Design review of a minibinder against a bacterial RNA-binding protein

A leucine on a loop of the target stood out in this site, with side chains from two binder helices converging on it. The target was an RNA-binding protein from the Terrabacteria group, possibly a single domain, and the binder was a three-helix minibinder of 83 residues. Structures and binding changes alike came from computational prediction, and none was measured.

Target sequence: MCLATVYIEDDGQREEVMQDVAWIKPESSGLQLINFLGESRLLQARIKSVDLVDGLIVLERMTADLPQNDIQLEEESDGRNDSYI

Starting binder: SEKDEKVKELIEMIKSKIKFIKILLNLLKEGALPKDAKDDMMDFIEILIEILEEEAKENPEFKEEFEELKKELEELLEEVKKA

That leucine was target L52, met by binder F20, L24, M41 and F44. Binder K17 hydrogen-bonded to the backbone of target V53 next door. Further along helix 1, binder I23, L27 and E30 covered target strand residues A22, I24 and P26, while binder L27, L33 and P34 gathered around target I47. Each mutant was made from the best design so far, called the parent sequence, and all swaps were in the binder.

With I21->V/A32->S/D40->T, the binder was predicted to grip the target far worse, and the mutant was dropped. These positions only grazed the target before and after, but binder F20 and L24 both lost their packing on target V50. The harm may have been indirect, and no single swap could be blamed.

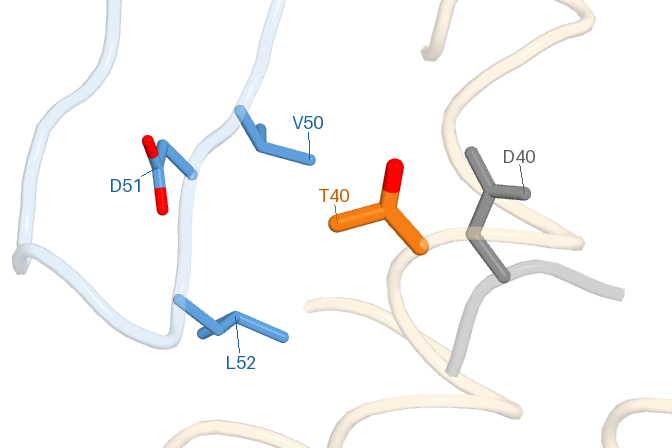
The D40->T swap, with the old side chain gray, the new one orange, and target V50, D51 and L52 blue. The close-ups each come from a single predicted structure, whose polar contacts are dashed; a bond that most other predictions lack is treated as absent in the text.

The D40->Q mutant was predicted to bind more tightly and became the parent sequence. The aspartate on helix 2 had only brushed target L52, whereas glutamine hydrogen-bonded to the backbone of target V50. Its extra length and amide donor probably made that bond possible, apparently outweighing the lost contact between binder F20 and target V50.

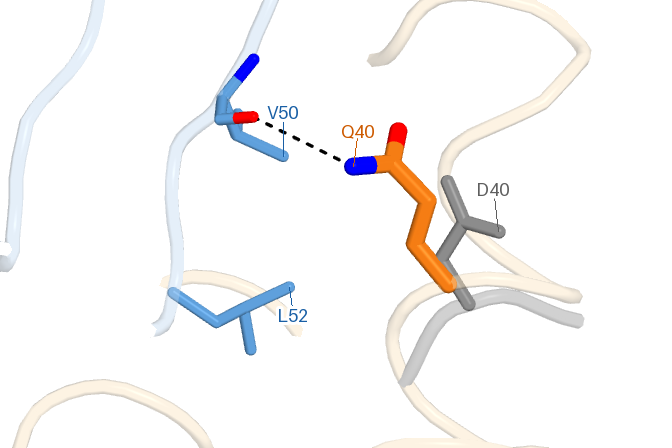
The D40->Q swap beside target V50 and L52.

K19->V left the binder sticking about as before in the model, and was not kept. Lysine had skimmed target M1, while valine rested against target L3. This added hydrophobic contact seemed too modest to matter alone.

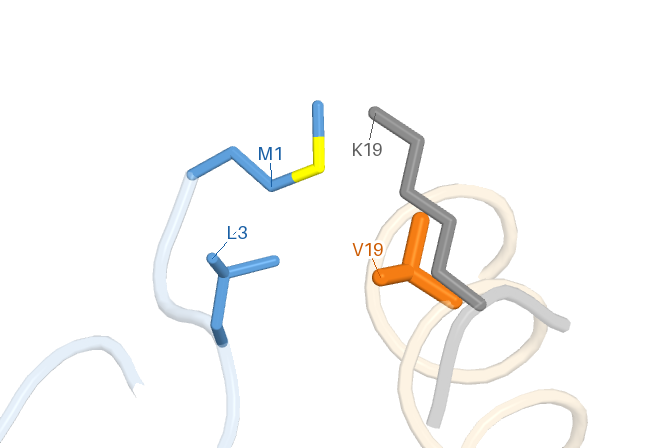
The K19->V swap with target M1 and L3.

The P34->L/Q40->M/F44->V mutant was expected to associate far less readily than the parent sequence and was discarded. No reliable bound arrangement emerged, so its contacts were unknown. The swaps replaced a proline lying on target I47 and K48, the glutamine bonded to target V50, and a ring covering target L52 and V53. Disturbing these supports together was plausibly too much.

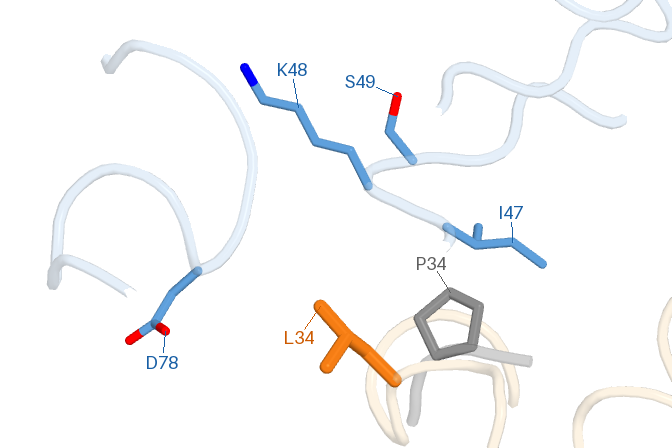
The P34->L swap with target I47, K48, S49 and D78.

With K17->R, the modelled grip was about the same, and lysine stayed. In the parent sequence it hydrogen-bonded to the backbone of target L52 and V53, while arginine reached only V53. Both side chains are long, positively charged donors, which may explain the tolerance.

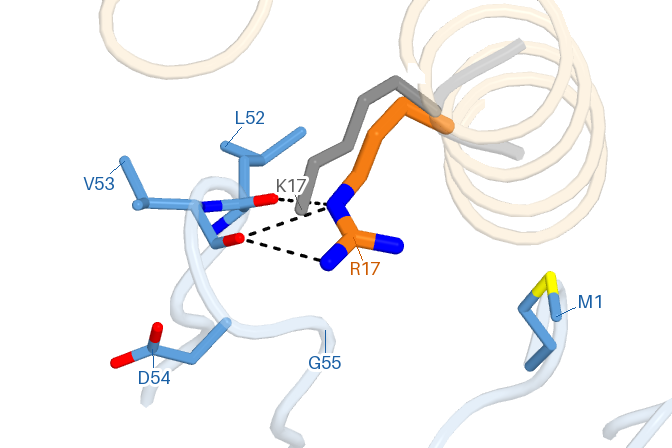
The K17->R swap near target M1 and L52 through G55.

The F44->H mutant was computed to bind about as tightly as the parent sequence and was set aside. Histidine lay against target L52 and V53 just as phenylalanine had, suggesting that a more polar ring could provide similar cover.

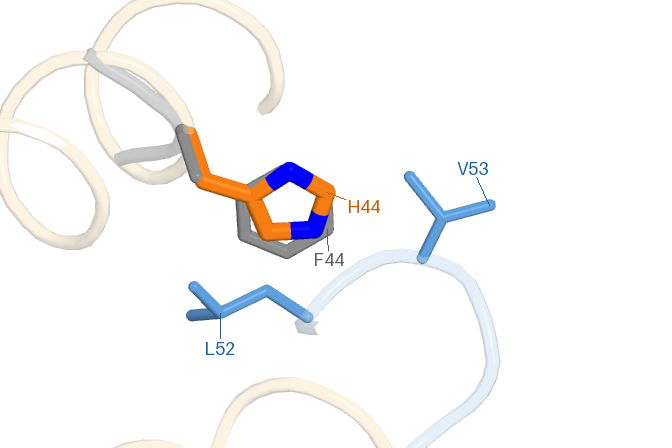
The F44->H swap beside target L52 and V53.

E30->H made the binder stick more tightly in the prediction, and it was carried forward. Both residues contacted target P26, but a flat ring may suit proline's nonpolar surface better than a carboxylate does. Binder I23 and N26 also gained packing on target W23, so part of the benefit may have come from the helix settling against that strand.

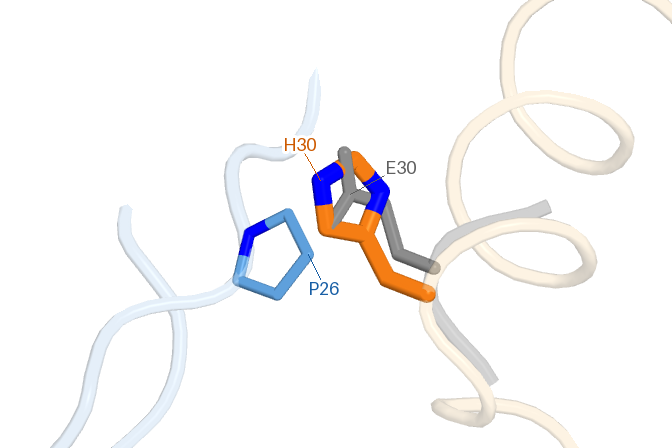
The E30->H swap beside target P26.

The L24->F mutant was predicted to associate far less readily and was rejected. Leucine had fitted against target V50 and L52, whereas phenylalanine met target L52 and I57. Binder F20 left those same two residues for target L3, and binder K17 lost its bond to target L52. The larger ring probably crowded its neighbour, and a new hydrogen bond from binder N26 to the backbone of target I24 did not compensate.

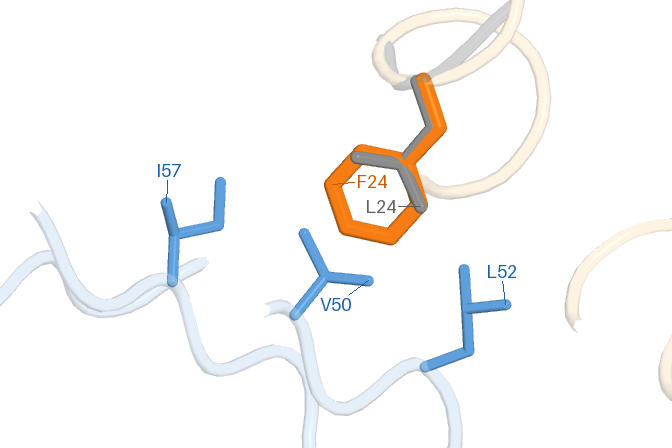
The L24->F swap among target V50, L52 and I57.

With E12->S, the predicted grip was essentially unchanged, and the parent sequence stood. Neither side chain made lasting contact with the target from this early part of helix 1.

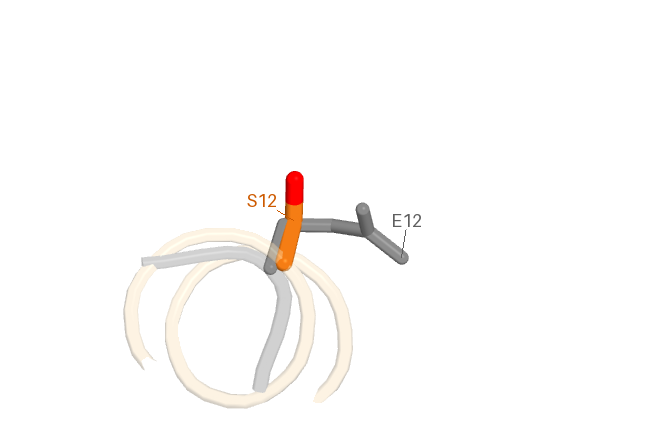
The E12->S swap, with no target residue near enough to draw.

The A83->Q mutant was expected to bind about as tightly as the parent sequence and was not adopted. The binder's last residue had no stable contact with the target in either form.

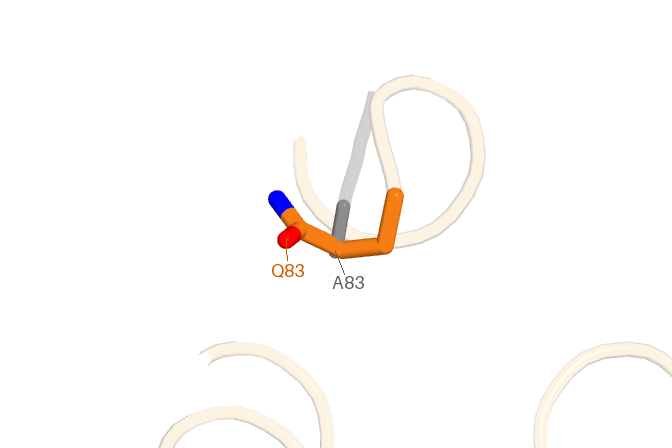
The A83->Q swap, with no target residue in range.

N26->I made the binder stick less tightly in the model, so asparagine stayed. Isoleucine still lay on target W23, but binder I23 lost contact with target I24, and binder L27 with target I47. Although a hydrophobic residue might seem a natural partner for tryptophan, its branched shape may have shifted the neighbouring packing.

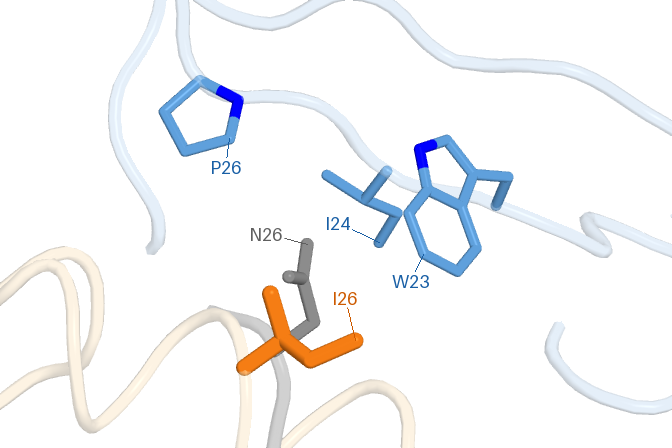
The N26->I swap with target W23, I24 and P26.

The L27->A mutant was computed to associate far less readily and was dropped. Leucine had bridged target I24, P26 and I47, none of which alanine steadily reached. Binder I23 and N26 also came away from target W23. The leucine appeared to fill a hydrophobic patch and hold this end of the helix in place.

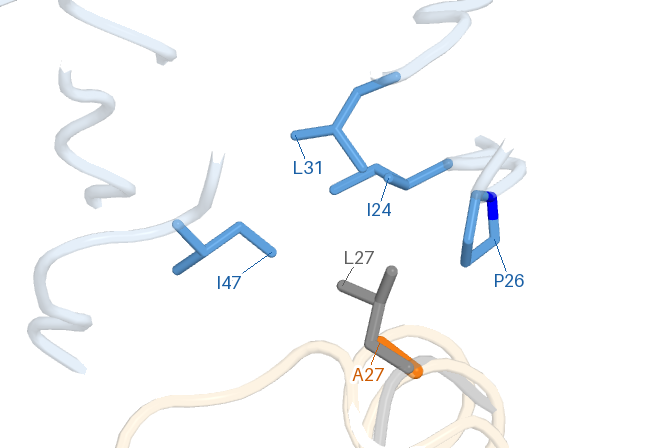
The L27->A swap among target I24, P26, L31 and I47.

With Q40->K/E61->K/K82->A, the binder was predicted to grip worse, and none of the swaps was kept. Lysine at position 40 only grazed target V50 and L52, giving up glutamine's backbone hydrogen bond, and binder I23 lost target W23. Binder positions 61 and 82 made no lasting contact either way, so the missing bond was the likeliest cause, though it was not isolated.

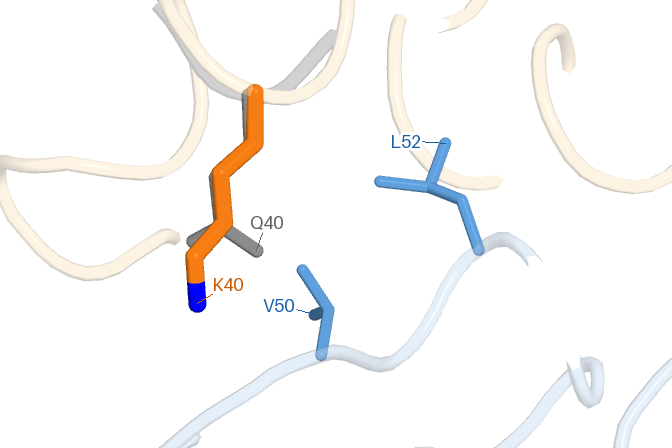
The Q40->K swap beside target V50 and L52.

The S16->A/K17->R/L24->F mutant was predicted to bind far less tightly than the parent sequence and was discarded. It could not be placed on the target with confidence. Beforehand, serine had brushed target M1 and C2, lysine had bonded to target L52 and V53, and leucine had sat on target V50 and L52. The single swaps pointed to L24->F as the main suspect, without clearing S16->A.

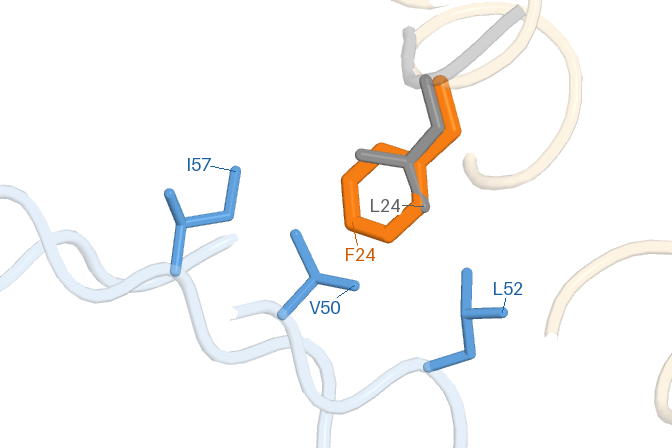
The L24->F swap of this mutant, with target V50, L52 and I57.

K17->R/K19->V/F20->T made the binder stick more tightly in the prediction, and all three swaps entered the parent sequence. Arginine kept the backbone bonds to target L52 and V53 and added packing on target G55, while valine reached target L3. Threonine retained phenylalanine's contacts with target A4 and L52 but gave up target G55 and I57. Binder S16 gained a hydrogen bond to the backbone of target C2 and binder I23 met target V21, although binder P34 lost target K48.

The smaller residue at position 20 may have let helix 1 settle closer to the target's N-terminus and left room for arginine. K17->R and K19->V had each been neutral in an earlier parent sequence, but F20->T was never tried alone, so the credit belonged to the combination.

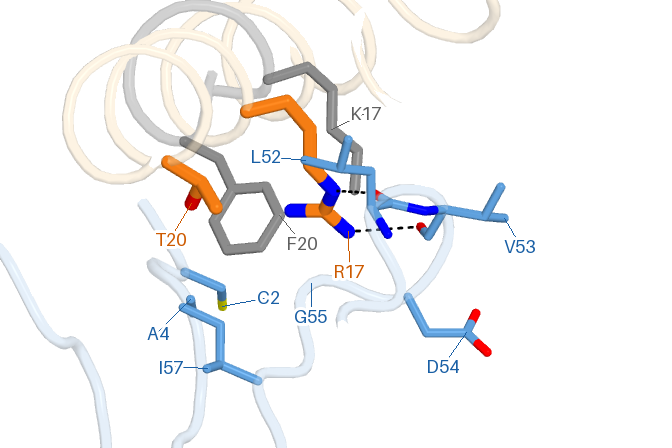
The F20->T and K17->R swaps with target C2, A4, L52 through G55, and I57.

Made in this new parent sequence, the E12->S mutant was expected to associate about as readily, and was not kept. Glutamate had only a glancing contact with target M1, and serine's loss of it seemed unimportant.

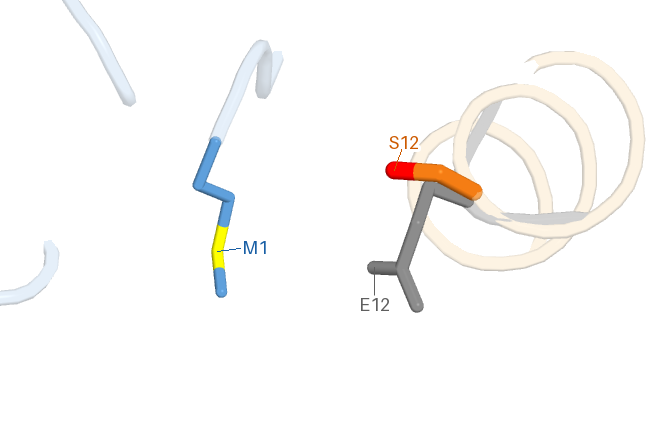
The E12->S swap near target M1.

With E12->A/K15->L/L33->A, the computed grip was about the same, and the parent sequence stood. The first two swaps removed faint contacts with target M1. Alanine at position 33 no longer reached target I47, and binder L24 lost target L52. The contacts did not explain why these packing losses cost so little.

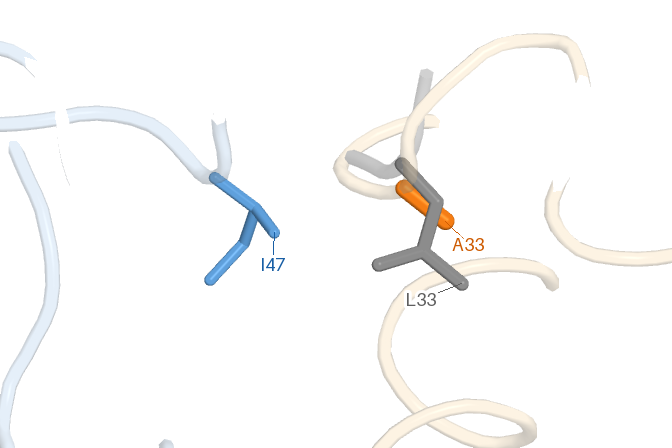
The L33->A swap beside target I47.

The H30->D mutant was predicted to bind far less tightly and was rejected. Aspartate hardly reached target P26, where histidine had rested, and binder I23 lost target V21 while binder N26 lost target W23. The original glutamate carried the same charge yet did lie against that proline, so short reach probably added to any penalty for placing an acid beside a nonpolar ring.

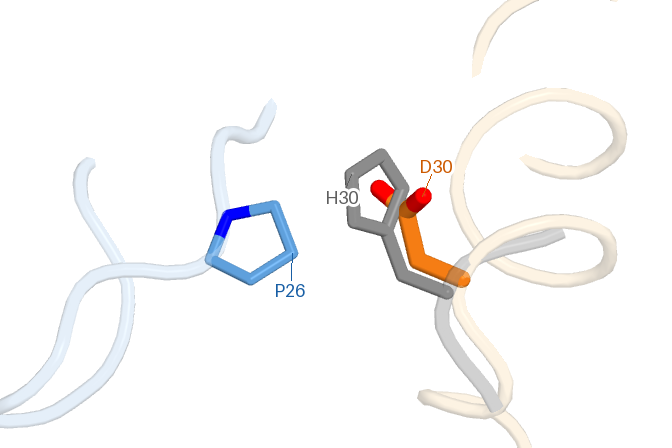
The H30->D swap beside target P26.

I47->M, on the binder's second helix, left it sticking much as before in the model and was not adopted. Neither isoleucine nor methionine steadily engaged the target.

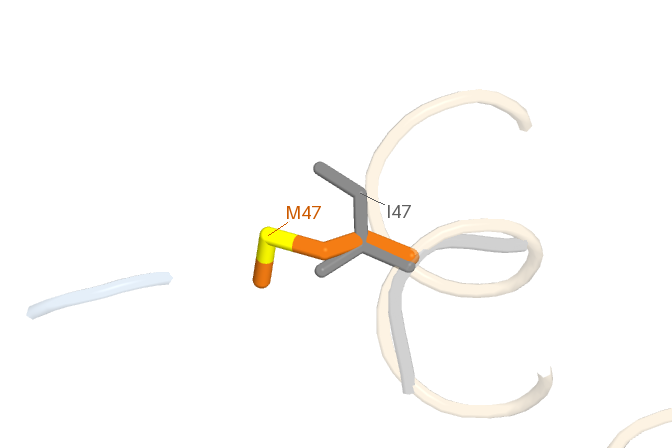
The binder's I47->M swap, with no target residue close enough to show.

The best design overall carried K17->R/K19->V/F20->T/E30->H/D40->Q. It was predicted to bind far better than the starting binder, and its interface was modelled with confidence.

Final binder: SEKDEKVKELIEMIKSRIVTIKILLNLLKHGALPKDAKDQMMDFIEILIEILEEEAKENPEFKEEFEELKKELEELLEEVKKA

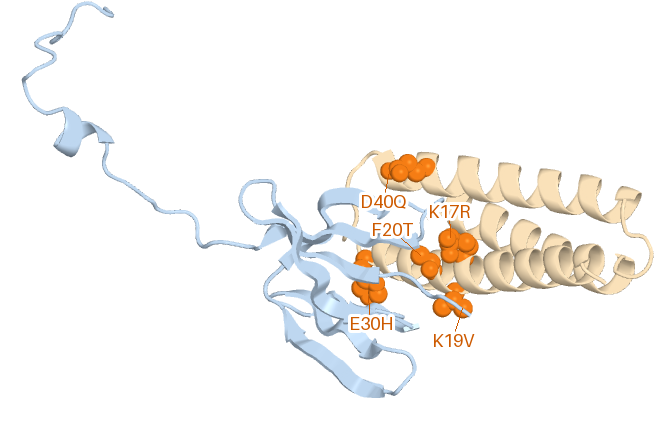
The whole final complex, with the target pale blue, the binder pale orange, and side chains that differ from the start as orange spheres.

Overall, the predictions favored a helix laying medium-sized hydrophobic side chains across the target's strands. Binder I23 covered target V21 through I24, binder L24 sat on target V50 and L52, and binder L27 bridged target I24, P26 and I47. Alongside them, the preferred residues were histidine at binder position 30 against target P26 and asparagine at 26 against target W23. Either phenylalanine or histidine at binder position 44 served to cover target L52 and V53.

Around that core, the predictions favored hydrogen bonds to the target's backbone, from binder Q40 to target V50, binder R17 to target L52 and V53, and binder S16 to target C2. The small binder T20 was favored in company with R17 and V19. The binder changes to avoid were a bulky ring at 24, truncation to alanine at 27, isoleucine at 26, aspartate at 30 and probably any loss of the glutamine at 40. The swaps tried at binder positions 12, 15, 33, 47 and 83 made little predicted difference.